Q: The target is a bacterial transcriptional repressor: MTIEEKLVTALREKGMKITPQRRFIFQALEQKVDCHPTAEDIYSTVCQTLPDMSLTTVYNTLRELVGMGLLRQVDLGEGMTRFDPNTTTHHHLLCAKCGRLEDIYRQFRNISLPPDEAKGFIITNHQVIFEGICPDCQN

The starting design is a 68-residue minibinder: GNYPDERYEVVAYYDPDTDRYVFDWYYNGEKQPDPISTPADSPLLGRIRAFFRRLAEEDPNYTFRIRQ

Predicted complex (target, then binder):
């Protein structure tokens, strides 16, 4: 099942309209599935067919998908936000030199937050980002 | 999934009043706001038509036709 098909199915299950504008954005996400795209990357891709698409529409659609759990947001600091349609990964490797981002599928079972540190939060998830230097940047 | 009551219809036509090609869309027979349009001489017109043809071929809930 493609990312586009998964997104369409999920929106239908929530009773949301699958507007043509959303279909253009979903196709762009499919094209960038291996790239951890920014909102600008998705916007630029859509504009290859629909130059009148607004960045605001793209951003709001991506935020909706994140809020629905259908897209994962990866914040890298300094306003660099990337999106990952693969919601099964919880952790990443980040190259501090070039920004290359790789998925880590391993679960780290020794990471827990003692209850007295949770400040009354119900803890639902955590994420680990390992920063380093990728093989291409080591030369 | 199975969504038999959900129909999206895209109808493309030339609007001589604006000199644009317009892609109106309908949800369960009701015309929706915010159509897609492009100038009649746009080099992207073929891409937009191809997008909607592909969409209608792949999604049984979408149809696409060009109005003469």
């Amino acid at each position: 099942m493609t990312i586009e098909e998964k997104l369409v199915t999920a929106l239908r299950e929530k009773g949301m309209k699958i507007t043509p504008q959303r279909r253009f954005i979903f196709q762009a996400l499919e094209q960038k599935v291996d790239c951890h795209p920014t909102a600008e990357d998705i916007y630029s891709t859509v504009c290859q067919t629909l130059p009148d698409m607004s960045l605001t529409t793209v951003y709001n659609t991506l935020r909706e998908l994140v809020g629905m759990g259908l897209l994962r947001q990866v914040d890298l600091g300094e306003g660099m936000t990337r999106f990952d349609p693969n919601t099964t990964t919880h952790h990443h490797l980040l190259c501090a030199k070039c920004g290359r981002l790789e998925d880590i599928y391993r679960q780290f079972r020794n990471i827990s937050l003692p209850p007295d540190e949770a400040k009354g939060f119900i803890i639902t998830n955590h994420q680990v980002i390992f920063e380093g230097i990728c093989p291409d940047c080591q030369n | 999934g199975n969504y038999p009551d959900e129909r999206y219809e895209v109808v493309a036509y030339y609007d001589p009043d604006t000199d644009r090609y317009v892609f109106d869309w309908y949800y369960n027979g009701e015309k929706q706001p915010d159509p897609i349009s492009t100038p009649a001489d746009s080099p992207l017109l073929g891409r937009i038509r191809a997008f909607f043809r592909r969409l209608a071929e792949e999604d049984p809930n979408y149809t696409f036709r060009i109005r003469q």

How does it sit on the target?

A: Every structure and binding effect here comes from a computer prediction, not a measurement. The binder's helix lays F51 and F52 against target F24, while binder L44 and I48 meet the target stretch from Q48 to P51. From the binder's strands, Y8, W25 and Y27 cover the target segment from K17 to P20. Binder E6 and D59 form salt bridges with target R12, and D59 also pairs with target R23. Each step makes swaps in the best binder so far, called the parent.

Q: What does Y27H/L44I do?

A: Computed binding goes down sharply. Binder H27 still rests on target K17, but binder I44, branched closer to its backbone than leucine, loses target Q48. The salt bridge from binder E6 to target R12 also disappears.

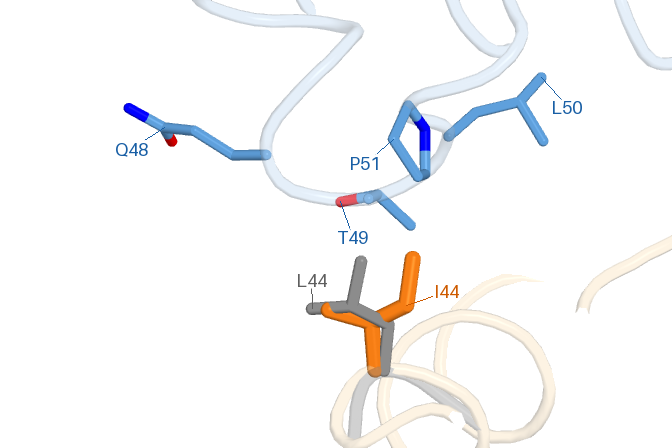
L44I beside target Q48, T49 and P51, with the old side chain gray, the new one orange and target residues blue. Here and below, any dashes link polar atoms that lie close in one sampled model; the text follows the consensus of the predictions, so the two can differ.

Q: And L44K/F51Y?

A: The calculation strongly disfavors it. Binder K44 gains a hydrogen bond to the backbone of target Q48 but leaves P51, while binder Y51 keeps the old ring's partners. Adding a charge and a hydroxyl may be costly where the packing is largely nonpolar.

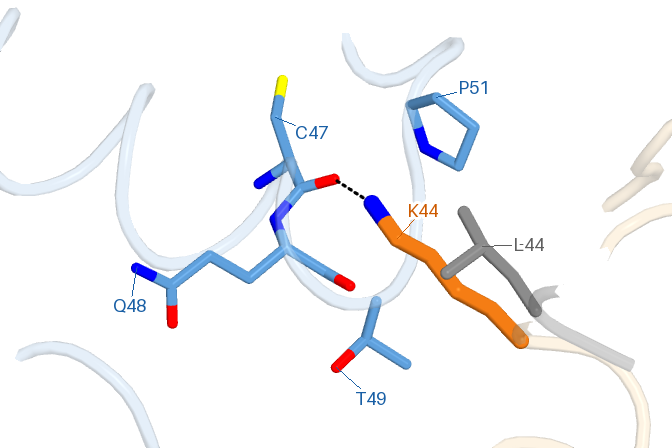
L44K with target Q48, T49 and P51.

Q: How does L44F/D59N fare?

A: Computed binding goes down. Binder F44 keeps leucine's contacts, but neutral N59 loses the salt bridges to target R12 and R23, and binder E6 loses its bridge too. Weaker charge pairing is the likelier cause.

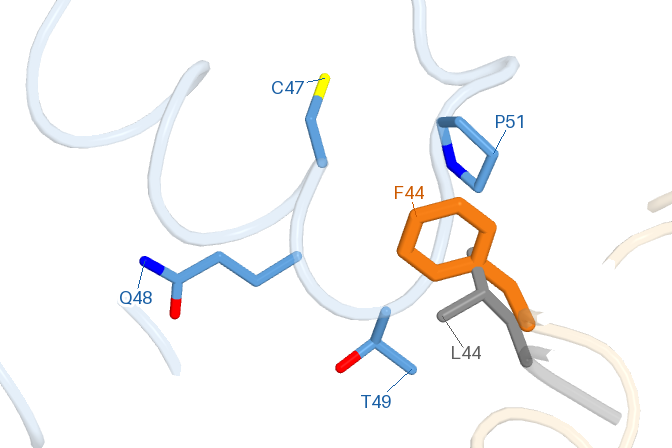
L44F near target Q48, T49 and P51.

Q: What about I48T/Y62W?

A: This step is favored and becomes the parent. Binder T48 trades packing against target L50 for a hydrogen bond to the backbone of T49. Binder W62 makes the opposite trade, giving up a hydrogen bond to the backbone of target I18 to spread its larger ring over I18, P20 and R23. Binder I36 also gains target P20 and Q21. Either swap, or both, could supply the benefit.

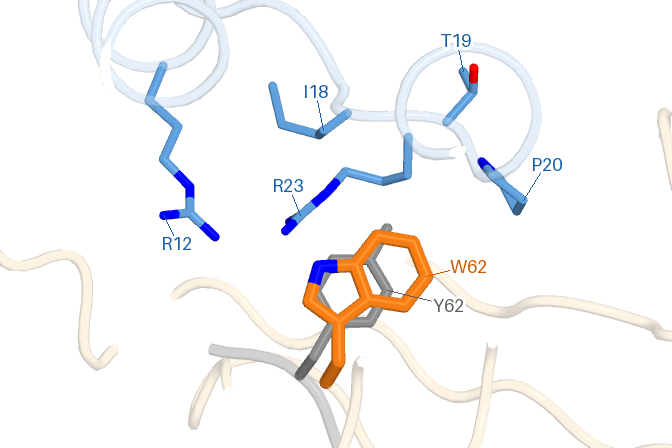
Y62W among target I18, P20 and R23.

Q: On that parent, what comes of E6W/W25M?

A: A large fall in computed binding. Binder W6 lies against target R12 and I18 but cannot form the salt bridge, and binder M25 reaches target P20 without T19. Binder Y8 also loses its hydrogen bond to target I18. The new packing apparently cannot repay these losses.

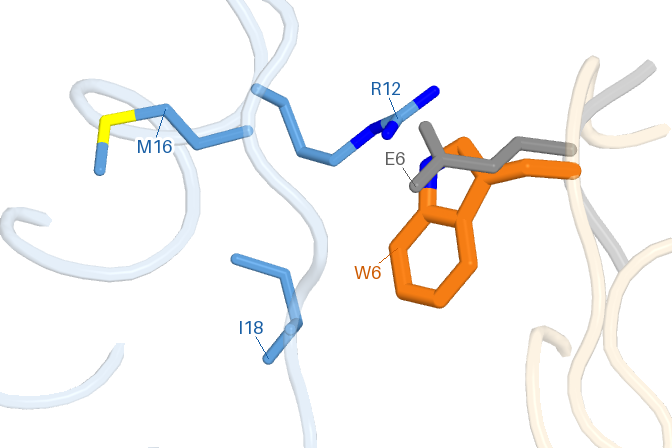
E6W with target R12, M16 and I18.

Q: What happens with Y3F/F52W?

A: It is heavily disfavored. Both new rings keep their partners, though binder W62 loses target P20 and binder I36 loses target Q21. The bulkier W52 may displace its neighbors, but the contacts explain little of so large a drop.

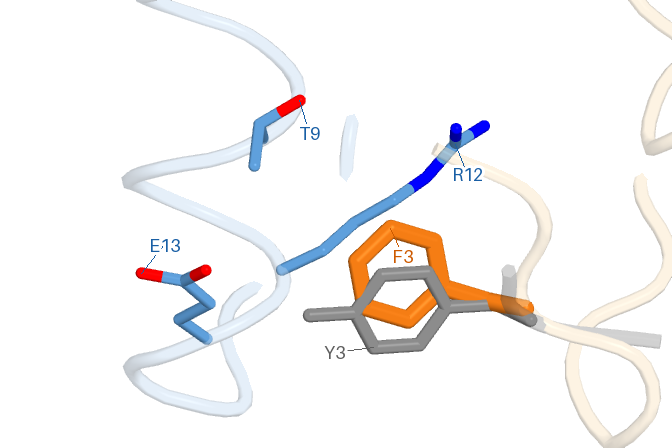
Y3F beside target T9, R12 and E13.

Q: And E6R/W25T?

A: Computed binding drops steeply. Binder R6 hydrogen-bonds to the backbone of target R12, but like charges now replace a salt bridge. The binder's small T25 loses target T19, as methionine does. Since these binder positions again change together, their costs cannot be separated.

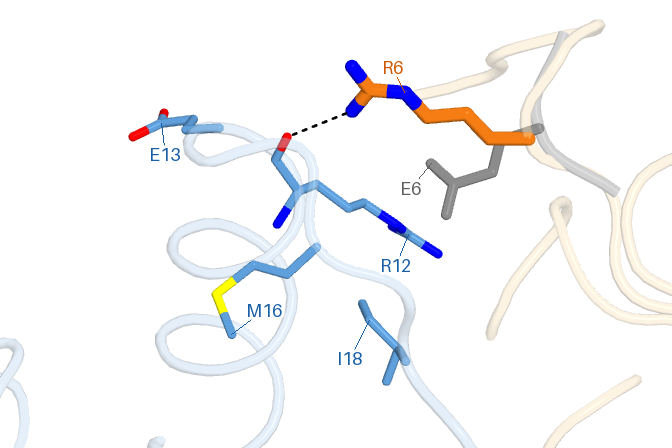
E6R near target R12, E13 and I18.

Q: Where does Q32E/L55Y land?

A: Far below the parent in computed binding. Binder E32 turns a hydrogen bond with target K17 into a salt bridge, and binder Y55 stays on target R23, yet binder W62 loses target I18. The larger tyrosine may disturb nearby packing by more than the new charge pair is worth.

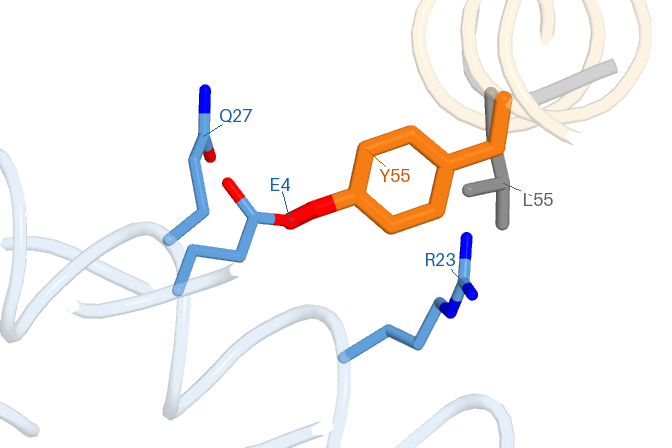
L55Y with target E4, R23 and Q27.

Q: What is the effect of Y8F/I36Q?

A: The calculation disfavors it by a wide margin. Without its hydroxyl, binder F8 cannot hydrogen-bond to the backbone of target I18. The binder's polar Q36 keeps target L50 but leaves P20, Q21 and F24. New hydrogen bonds from binder S37 to target D52 seem too little to compensate.

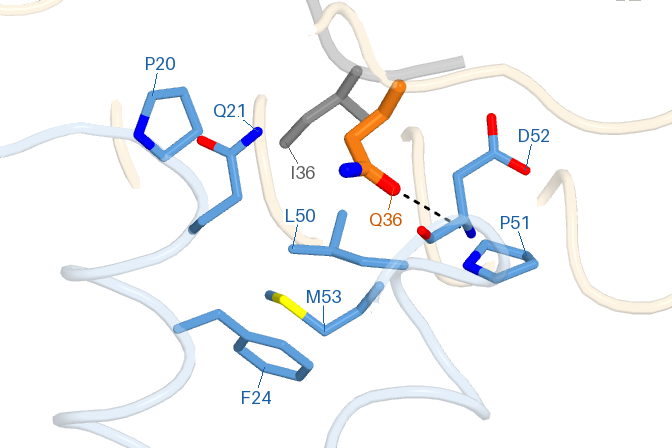
I36Q among target P20, Q21, F24 and L50.

Q: How about Y8I/N61W?

A: Computed binding goes far down. Binder I8 still touches target I18, and binder W61 still touches target R12, but each loses its hydrogen bond. This suggests that packing alone is a poor substitute for polar contacts here.

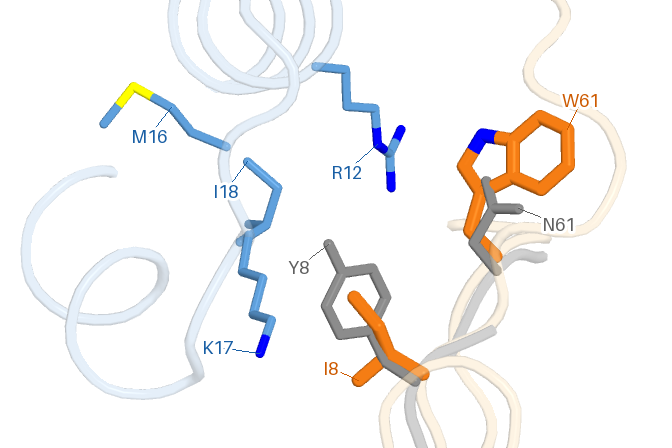
Y8I and N61W with target R12, K17 and I18.

Q: What does K31R/T38I give?

A: Lower computed binding. Binder position 31 has no lasting target contact with either side chain. Binder I38 settles onto target L50 and P51, where threonine only grazes the surface, but binder I36 loses target P20 and Q21. One gain may come at its neighbor's expense.

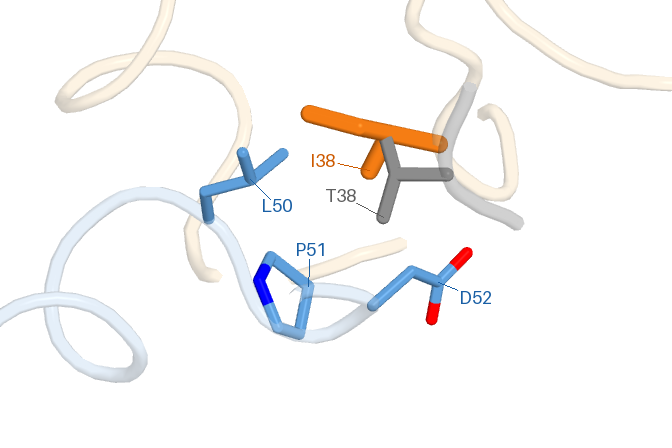
T38I beside target L50, P51 and D52.

Q: And S37T/L44A?

A: Computed binding is essentially unchanged, so the parent stays. Binder T37 gains a hydrogen bond to target D52, and binder A44 keeps target P51 while exchanging Q48 for T49. Some packing on target R23 and F24 is lost, so gains and losses may cancel.

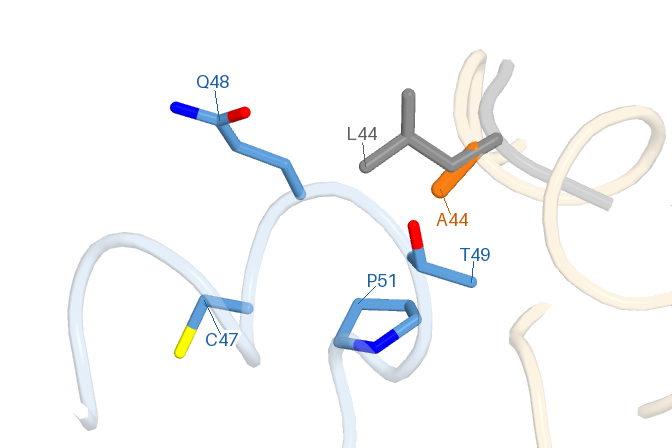
L44A with target Q48, T49 and P51.

Q: What follows from E6Y/T48H?

A: It is strongly disfavored, and the prediction finds no reliable placement for the binder, so contacts cannot explain it. Plausibly, losing the acid that pairs with target R12 hurts, or histidine fits poorly in threonine's place.

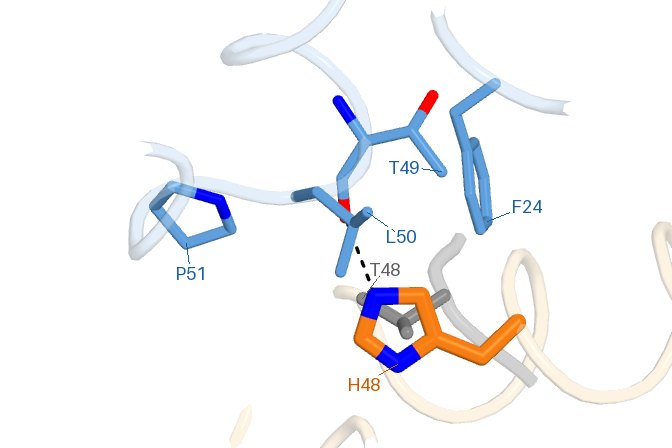
T48H near target F24, T49 and L50.

Q: How does R47I/F52Y compare with the parent?

A: Its computed binding is much lower. Binder I47 stays against target T49 but lacks arginine's hydrogen bond to the backbone of target Q48. Binder Y52 keeps target F24 but leaves P20, and binder W62 loses target I18. Together with the F52W step, this hints that position 52 has little room for anything larger than phenylalanine, though neither swap is tested alone.

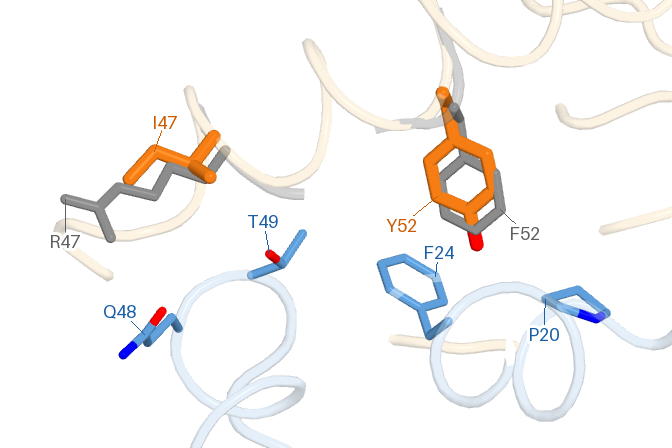
F52Y and R47I with target P20, F24, Q48 and T49.

Q: How does W25S/Y27K turn out?

A: Computed binding falls a long way, and the bound arrangement is uncertain. The swaps remove the rings that cover target K17, T19 and P20 in the parent, and the new lysine might repel target K17.

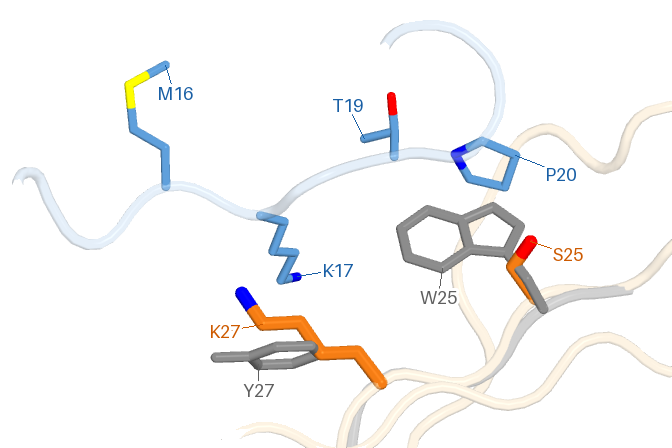
W25S and Y27K laid onto the parent's pose, with target K17, T19 and P20.

Q: What about Y27D/S37A?

A: The calculation heavily disfavors this step. Binder D27 forms a salt bridge with target K17, and the backbone of binder A37 hydrogen-bonds to target D52. However, binder R20 loses its bridge to that aspartate, and binder I36 leaves target P20 and Q21. A broad ring along the lysine may be worth more than an exposed charge pair.

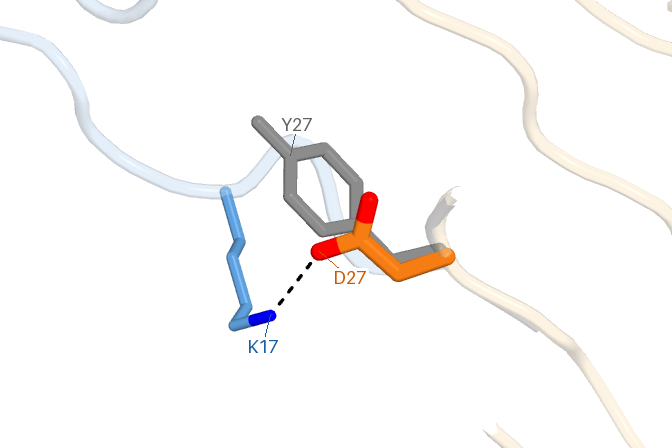
Y27D beside target K17.

Q: And F51M/D59Q?

A: Computed binding declines sharply. Binder M51 keeps target F24 and T49 but loses R23 and Q27. Binder Q59 touches target R23 without aspartate's salt bridges, and binder W62 loses that arginine as well. Loosening both packing and charge pairing around target R23 probably accounts for the drop.

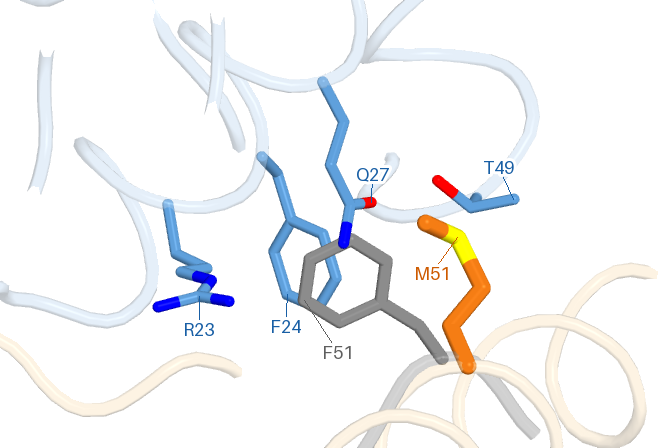
F51M among target R23, F24, Q27 and T49.

Q: What does N2Y/I36V do?

A: Computed binding goes up, making this the parent. Binder position 2 has no stable target contact before or after. The binder's smaller V36 keeps target Q21 and L50 while releasing P20 and F24. Meanwhile, binder T38 meets target P51, and binder T48 adds a hydrogen bond between its backbone and that of target T49. Valine may let this edge seat more closely, though an indirect effect of binder Y2 cannot be excluded.

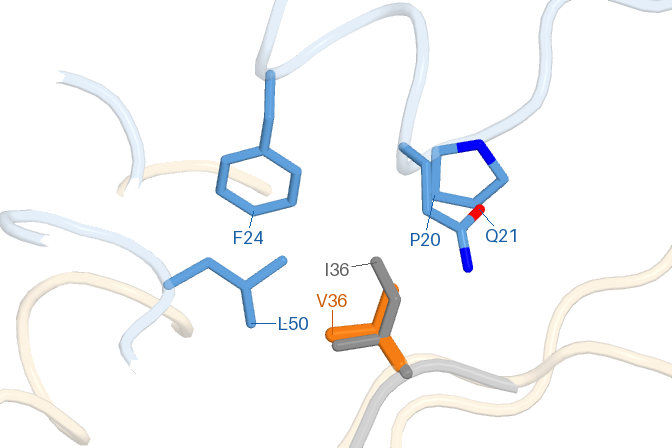
I36V among target P20, Q21, F24 and L50.

Q: Which design is best overall?

A: The calculation favors the one carrying N2Y/I36V/I48T/Y62W: GYYPDERYEVVAYYDPDTDRYVFDWYYNGEKQPDPVSTPADSPLLGRTRAFFRRLAEEDPNWTFRIRQ

Its computed binding is above that of the starting design, and its interface is predicted with confidence.

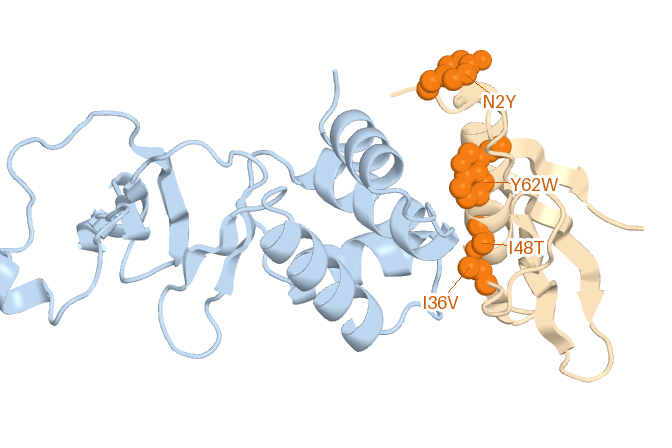
The whole final complex, with the target pale blue, the binder pale orange and side chains that differ from the start as orange spheres.

Q: What does this target want from a binder?

A: The predictions favor an aromatic core bordered by specific polar contacts, although paired swaps leave each position's share uncertain. Binder F51, F52 and W62 cover the patch around target P20, R23 and F24, while binder W25 and Y27 lie along target K17 to P20. Acids at binder positions 6 and 59 suit the target's arginines, and tyrosine at 8 supplies a hydroxyl for the backbone of target I18. Near target T49 and L50, compact binder side chains are favored: valine at 36 and threonine at 48.

The calculation disfavors steps that remove those acids, replace the core rings with nonaromatic side chains, or enlarge binder positions 51, 52 or 55. An extra salt bridge or hydrogen bond is no assurance of better predicted binding when existing packing is lost along with it.